The target is the transcription antitermination protein NusB from Acidobacteriota: MSLDAQQLRQARESALQMLYGWEMTGDALPEAIAGVRELQLRPPVAERDALAVALAQGTARTLDRIDPLIAEAATNWRIERLAVIDRLVLRLAVFELLERREVPPAVVINEALELARTFSAPDAVRFVNGVLDAIRKRLEKERSPGSGQPPSPKAPAGPGRES

The starting design is a 77-residue minibinder: SREERRLDREASRLSEEIIARLRRRDRNGLDDNEEVNAPIEDLGDQLQDVLDELQRVHPGHPRLFRYRFVAAMAALR

The predicted pose of the binder on its target:
Amino acid sequence: MSLDAQQLRQARESALQMLYGWEMTGDALPEAIAGVRELQLRPPVAERDALAVALAQGTARTLDRIDPLIAEAATNWRIERLAVIDRLVLRLAVFELLERREVPPAVVINEALELARTFSAPDAVRFVNGVLDAIRKRLEKERSPGSGQPPSPKAPAGPGRES
Amino acid sequence: SREERRLDREASRLSEEIIARLRRRDRNGLDDNEEVNAPIEDLGDQLQDVLDELQRVHPGHPRLFRYRFVAAMAALR
Repeated sequence: MSLDAQQLRQARESALQMLYGWEMTGDALPEAIAGVRELQLRPPVAERDALAVALAQGTARTLDRIDPLIAEAATNWRIERLAVIDRLVLRLAVFELLERREVPPAVVINEALELARTFSAPDAVRFVNGVLDAIRKRLEKERSPGSGQPPSPKAPAGPGRES
Repeated sequence: SREERRLDREASRLSEEIIARLRRRDRNGLDDNEEVNAPIEDLGDQLQDVLDELQRVHPGHPRLFRYRFVAAMAALR
């Protein structure tokens, strides 16, 4: 059973709420997840809500890979100095770029921009776009080394890897 | 104490109002409407002030987490 586009966006919104509650209250993530569910802001939809939990949990478990990518792309910013919402939007999107490869990167980035439009300041959209585009390009190079690189002018056939 | 009970009642009132407004906003698709969002943010600010005092009076109050979570959701949008 596939979720429609609105439900996928709602799952991302709920995941952001879970991460935000986790950040702002200092409690464990399961408590923040329970908190979002207890508010009952939307009628429950099992598959959408499970995706929201998976996104929040996956993001939280993957911060060791996520935060360095953000810090490098944000040009010497400390991750903890970003506005909380912007940091969490970036974290969620980077998790999807890393672990949800079935989702096209352009879709991941567009959905992150929609989250920024909804929950952050207007200036945040340009910032989030720039950071995520840089990370996407870096990840593409890492997955296809040599592809799209200019040829080396050196004679690489030296002592030769004929194999 | 009477002061604690007063603060707890006020926190509860603010929390319920925030939740009700958040539910109406979601039902009606008004998440980018400033007339809807500004009062929610203001209620969230009021709730945080009450909670700062409630925490001072009773640092382990059993409902502080729930109240703080509601205030966080109000600030989120």

The site on NusB is mostly helical, running from Gln17 to Leu39 and into a loop through Arg42, with Ile85, Thr118 and Phe119 at one side. The binder lays its third helix and tail across this surface, while its first helix meets target Leu39, Leu41 and Arg42. All structures and outcomes here come from computational prediction, and none is measured. Each round makes its substitutions in the binder that is the running best.

The first round makes Phe69Tyr in the third helix, where the phenylalanine lies against target Gly21, Thr25, Ala32, Gly35, Val36 and Leu39. The variant's predicted affinity comes out behind the starting design, which stays. No reliable pose emerges, so I can only suggest that this largely nonpolar hollow has little use for a hydroxyl.

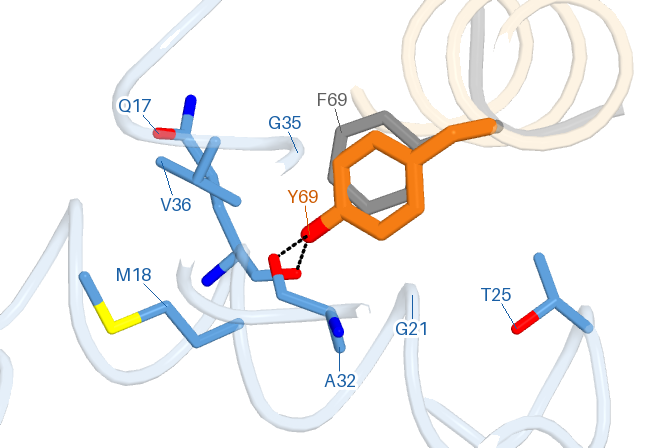
Phe69Tyr is shown near target Gly21, Ala32, Gly35 and Val36, with the old side chain gray, the new one orange and target residues blue. Only one of the repeated predictions is pictured each time, with dashes for its possible hydrogen bonds; the text counts only contacts that most of the models share.

Ile19Lys replaces a first-helix residue that rests on target Leu39. The prediction is an improvement on the running best, and Lys19 is carried forward. The lysine still touches that leucine, although neighboring binder residues lose some packing on target Leu41 and Arg42. Its methylenes probably stand in for isoleucine while its charge suits nearby target Glu38, a salt-bridge partner in later models.

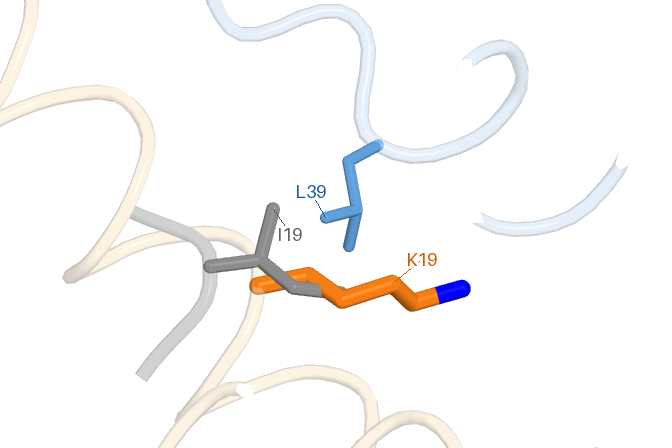
Ile19Lys is shown beside target Leu39.

Arg23Ser changes a first-helix arginine that hydrogen-bonds to the backbone of target Leu39. Given this substitution, the model expects diminished binding, so Arg23 stays. Serine only grazes target Leu41 and is presumably too short to reach the backbone.

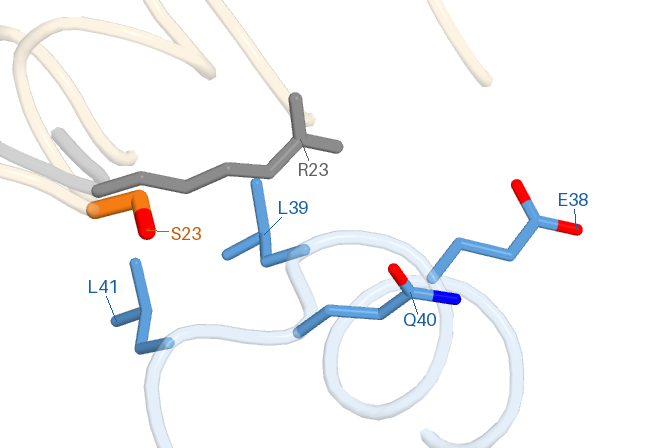
Arg23Ser is shown with target Glu38 through Leu41.

Phe65Arg and Met73Val come together in the third helix, where Phe65 touches target Thr25, Asp27 and Glu31, and Met73 touches target Tyr20 and Leu39. The computed effect on binding is strongly unfavorable, and neither is kept. The binder cannot be placed with confidence. Valine's short reach and modest helix propensity could matter, but its effect cannot be separated from the arginine's.

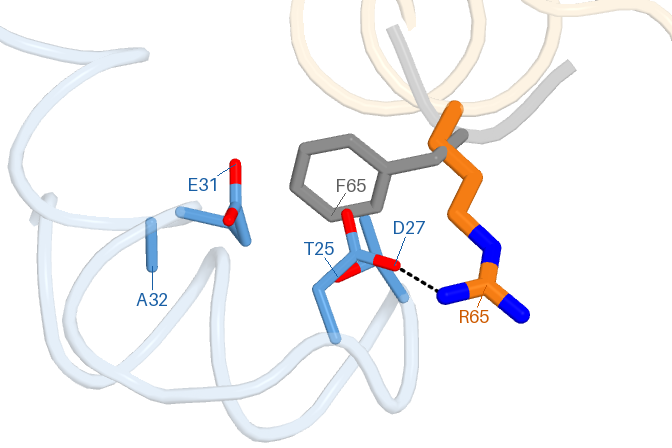
Phe65Arg is shown with target Thr25, Asp27, Glu31 and Ala32.

Asp26His alters a first-helix residue that touches target Leu41 and forms a salt bridge with target Arg42. In the model it seems highly favorable to binding, and His26 joins the running best. Histidine gives up the salt bridge and lies against both target residues, while binder Phe65 and Arg66 lose packing on target Glu31 and Glu38, respectively. A ring may fit this loop better than a carboxylate, though the contacts hardly explain so large a gain.

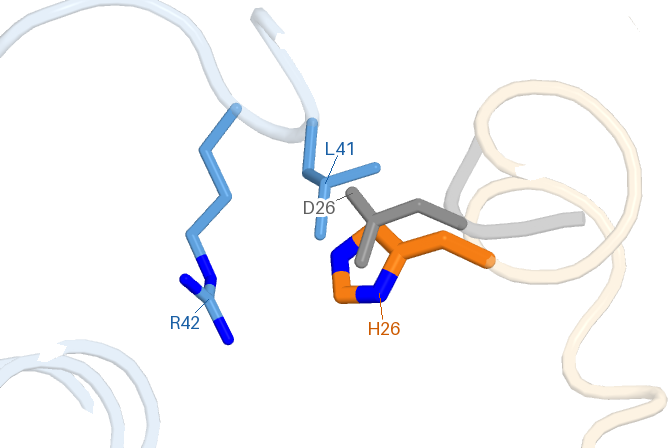
Asp26His is shown beside target Leu41 and Arg42.

Leu76Ile swaps isomers in the binder's tail, where leucine nestles among target Gln17, Tyr20, Ile85 and Phe119. Predicted affinity comes out far behind the running best, and Leu76 stays. The binder adopts another pose, with isoleucine against target Tyr20 and Met24. Since both side chains are hydrophobic, I infer that the original pocket is particular about shape.

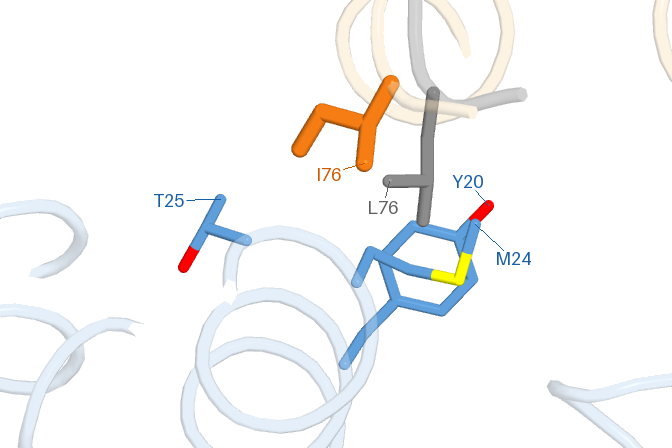
Leu76Ile is shown with target Tyr20, Met24 and Thr25, the old binder laid onto the new pose.

The next round pairs Asp31Arg with Phe65Ala. Binder Asp31 sits in a loop without a consistent partner, while Phe65 now touches target Thr25 and Asp27. The pair is a predicted improvement, and both are carried forward. Arg31 reaches target Thr118, and Ala65 sits against target Asp27 and Glu31. Binder Arg66 also gains contact with target Ala34, and binder Arg68 with target Thr25. Less bulk may let the helix settle while the loop gains a foothold, but neither substitution can take the credit alone.

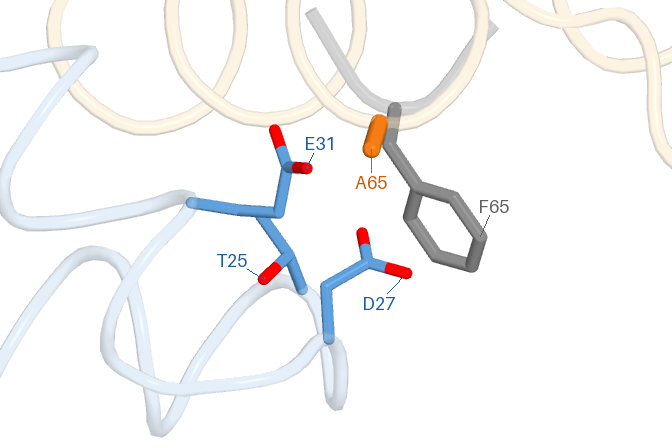
Phe65Ala is shown with target Thr25, Asp27 and Glu31.

Leu76Arg returns to the leucine held by target Gln17, Tyr20, Ile85 and Phe119. Here the model expects greatly diminished binding, and the leucine is retained. The pose changes, leaving arginine without a lasting contact, probably because its charge is costly to bury in that hydrophobic pocket.

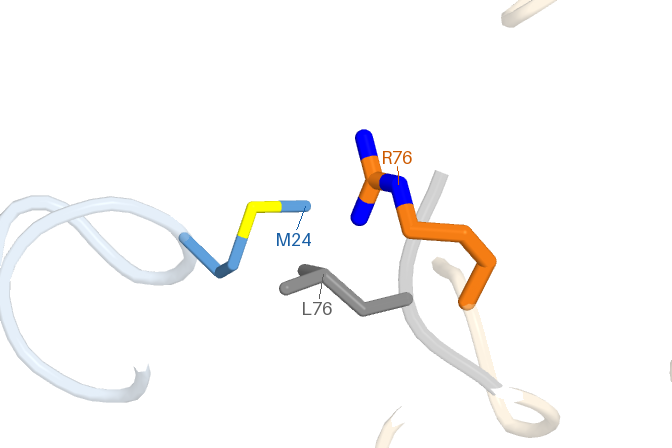
Leu76Arg is shown with target Met24, the old binder superimposed on the new pose.

Ala65Glu and Arg68Tyr both fall in the third helix, where the alanine touches target Asp27 and Glu31 and the arginine touches target Thr25. The computed call is strongly unfavorable, and both are dropped. In a different pose, Glu65 lies along target Gln40 to Arg42, hydrogen-bonding to that loop's backbone and pairing with its arginine, while Tyr68 meets target Leu41. Repulsion from the original acidic patch could drive the move, although the tyrosine may contribute. Attractive contacts in a new pose need not make a better design.

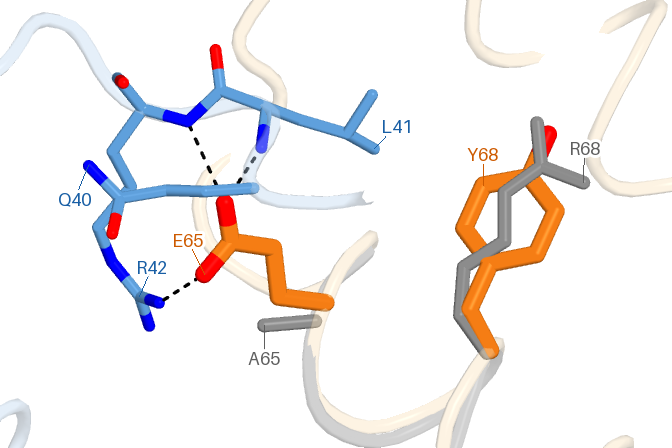
Ala65Glu and Arg68Tyr are shown with target Gln40, Leu41 and Arg42, the old binder laid onto the new pose.

Phe69His changes the ring that now contacts target Gly21, Ala32, Gly35, Val36 and Leu39. It appears unfavorable to modelled binding, so Phe69 remains. Histidine keeps these partners except Leu39, which suggests that a smaller, more polar ring fills the hollow less well.

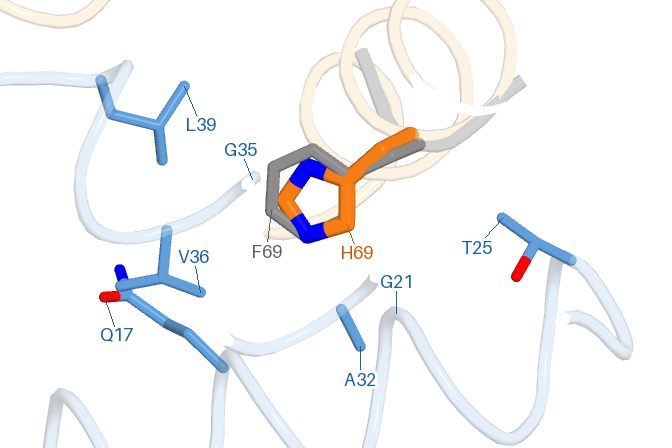
Phe69His is shown among target Gly21, Ala32, Gly35, Val36 and Leu39.

Phe69Met puts a flexible chain in place of that same ring, between target Gly21 and Leu39. Its predicted affinity falls far behind the running best, which is unchanged. Methionine gains target Thr25 but loses Leu39. Binder Lys19 loses its salt bridge to target Glu38, binder Ala65 loses its contacts, and binder Arg31 touches target Phe119 while nearing the like charge of target Arg42. The phenyl ring may therefore help seat the whole binder.

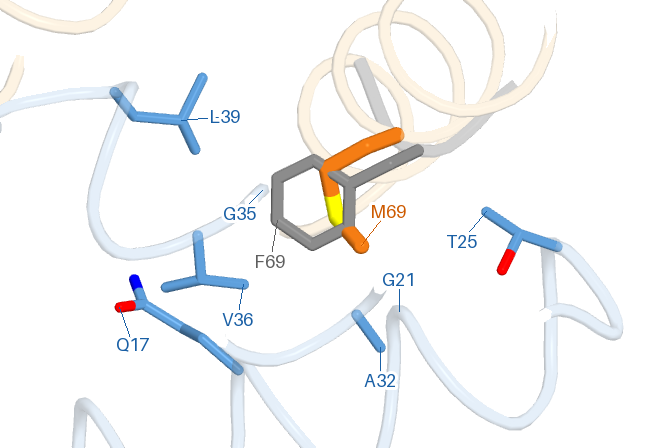
Phe69Met is shown among target Gly21, Thr25, Ala32, Val36 and Leu39.

Phe69Leu tries a branched side chain against the same target residues. The prediction is a regression, and phenylalanine stays. Leucine holds target Ala32, Gly35 and Val36 but misses Gly21 and Leu39. Binder Met73 picks up target Gln17 and Val36, yet the binder's Lys19 salt bridge and Ala65 contacts again disappear. Hydrophobicity alone seems insufficient without the span of the ring.

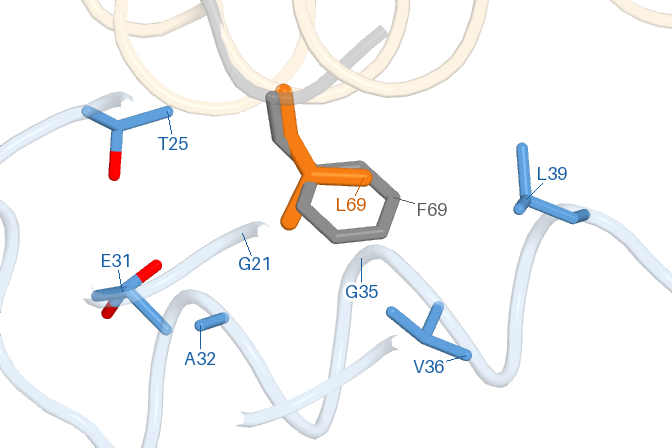
Phe69Leu is shown among target Gly21, Ala32, Gly35, Val36 and Leu39.

Ala65Ser adds a hydroxyl where alanine meets target Asp27 and Glu31. The model expects essentially unaltered binding, and Ala65 is kept. Serine exchanges that packing for a hydrogen bond to target Asp27, apparently an even trade.

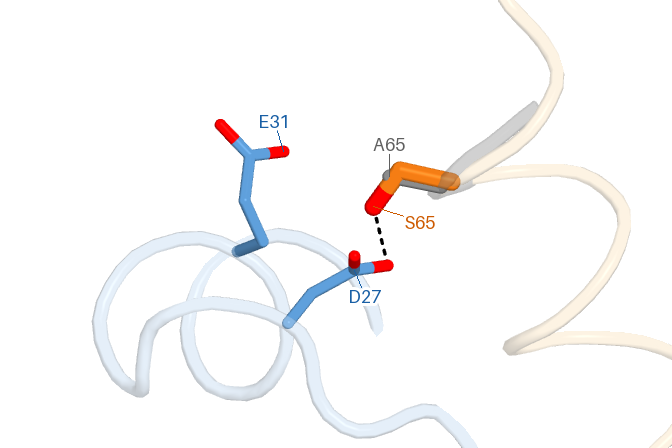
Ala65Ser is shown beside target Asp27 and Glu31.

Ala75His sits at the end of the third helix, where alanine only brushes target Tyr20. The computed effect on binding is favorable, and His75 enters the running best. Histidine makes similarly slight contact, but binder Arg68 gains a salt bridge to target Asp27. The benefit may be indirect, since the local contacts do not explain it.

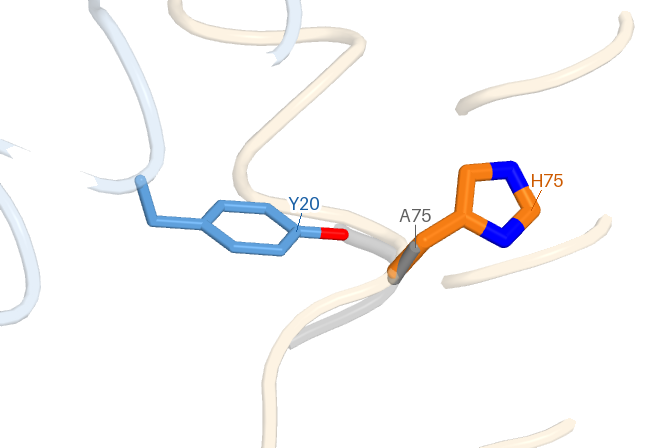
Ala75His is shown beside target Tyr20.

His75Phe then exchanges the ring at the edge of target Tyr20. This seems unfavorable to predicted binding, so His75 stays. Phenylalanine also just skims the tyrosine, and the salt bridge from binder Arg68 is lost. Across alanine, histidine and phenylalanine, the outcome tracks that bridge, though how the two positions communicate is unclear.

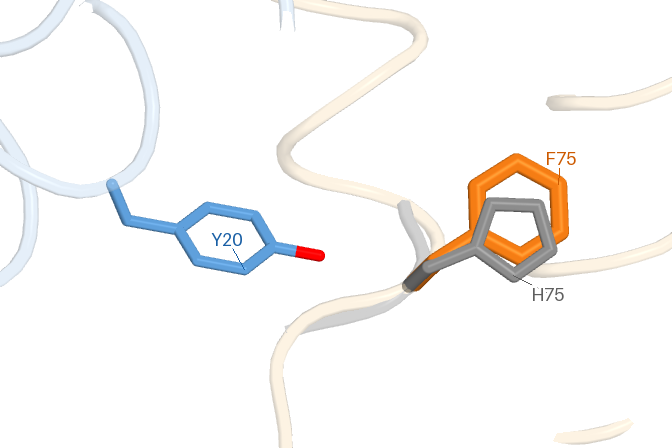
His75Phe is shown beside target Tyr20.

Arg31Ile and Arg66Leu are made together. Binder Arg31 touches target Thr118, while Arg66 forms salt bridges with target Glu31 and Glu38 and leans on target Ala34. Predicted affinity comes out about even, and both arginines stay. Ile31 still meets target Thr118, and Leu66 rests on target Glu38. Binder Lys19 shifts its packing from target Leu39 to that glutamate, which binder Glu16 also approaches. The lost salt bridges may be worth little, unless the substitutions offset each other.

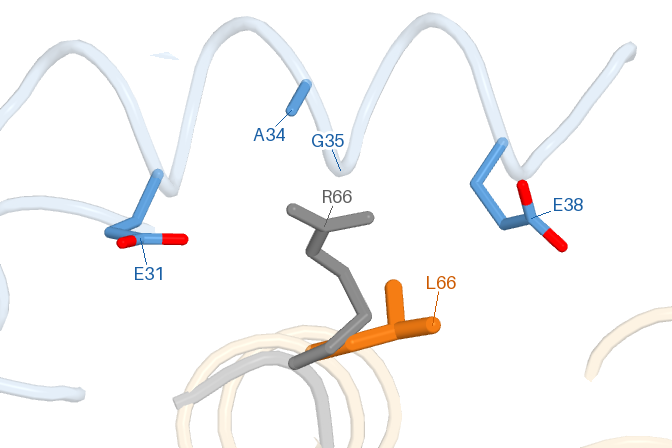
Arg66Leu is shown with target Glu31, Ala34, Gly35 and Glu38.

Arg68Gly is combined with Phe69Tyr. The arginine touches target Thr25 and pairs with target Asp27, and the phenylalanine spans its hollow from target Gly21 to Leu39. The prediction is a large regression, and neither is kept. Glycine loses the salt bridge and scarcely reaches target Thr25, while tyrosine loses target Leu39. Binder Met73 leaves target Tyr20 and Leu39 for Gln17, and some new packing appears elsewhere. Tyrosine alone was already unfavorable in the starting design, and glycine may add to the cost by loosening the helix.

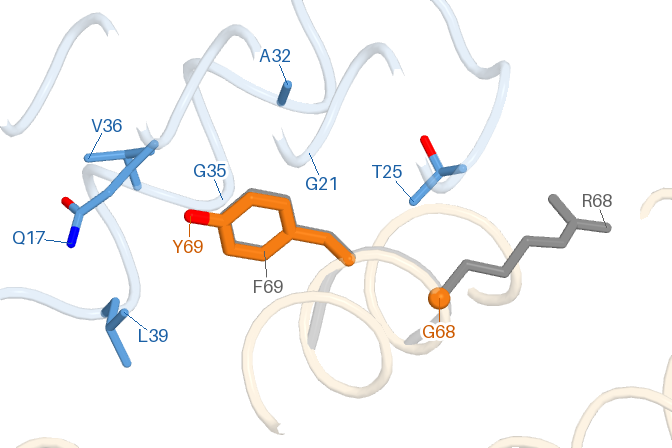
Phe69Tyr and Arg68Gly are shown with target Gly21, Thr25, Ala32, Val36 and Leu39.

Ala65Tyr places a ring where alanine contacts target Asp27 and Glu31. The model expects diminished binding, and Ala65 stays. Tyrosine lies on target Thr25 and Asp27, both of which binder Arg68 loses, and binder Arg66 leaves target Ala34. New packing on target Met24 and Arg42 does not make up the difference. The ring likely crowds out its neighbors.

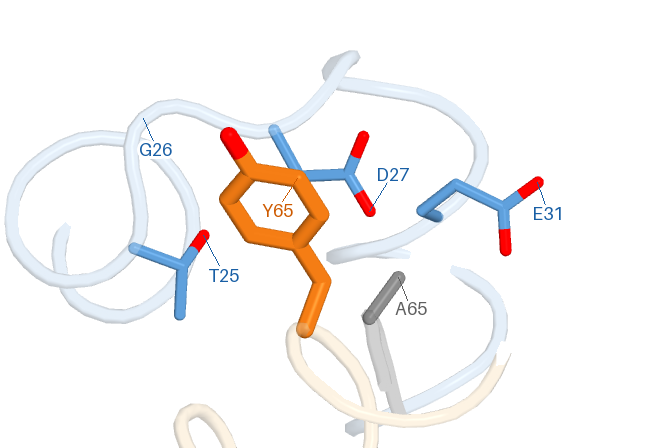
Ala65Tyr is shown with target Thr25, Gly26, Asp27 and Glu31.

The overall best carries Ile19Lys, Asp26His, Asp31Arg, Phe65Ala and Ala75His. Its interface is confidently modelled, and it is predicted to bind far better than the start. Its sequence is: SREERRLDREASRLSEEIKARLRRRHRNGLRDNEEVNAPIEDLGDQLQDVLDELQRVHPGHPRLARYRFVAAMAHLR

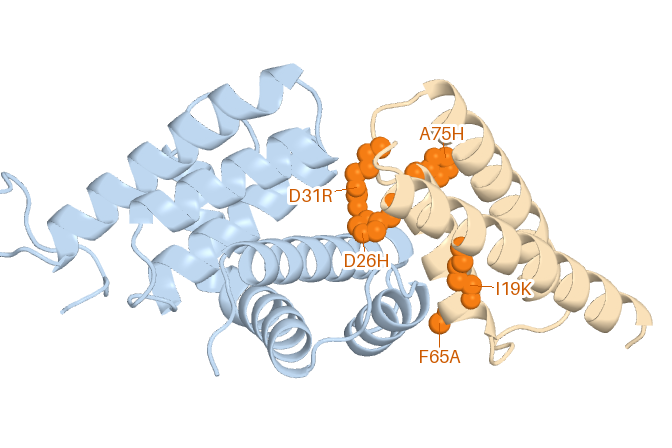
The whole final complex is shown with the target pale blue, the binder pale orange and the side chains that differ from the start as orange spheres.

Against this face of NusB, the predictions favor hydrophobic anchors of the proper shape. Binder position 69 prefers phenylalanine, lying over target Gly21 and Gly35 and reaching Leu39, to tyrosine, histidine, methionine or leucine. Position 76 prefers leucine in the pocket formed by target Gln17, Tyr20, Ile85 and Phe119. Binder Met73 packs between these anchors, though it is never tested alone.

Around that core, the predictions favor polar side chains on the binder: Lys19 near target Glu38, Arg23 long enough to reach the target backbone, His26 against target Leu41, and His75 at the rim. Position 65 does well with a small residue, alanine or serine, which seems to leave binder Arg68 room to reach target Asp27. The binder's arginines at 31 and 66 look more negotiable. The things to avoid are reshaping either anchor, putting a charge at 76, shortening 23, and placing a bulky ring or, less certainly, a negative charge at 65.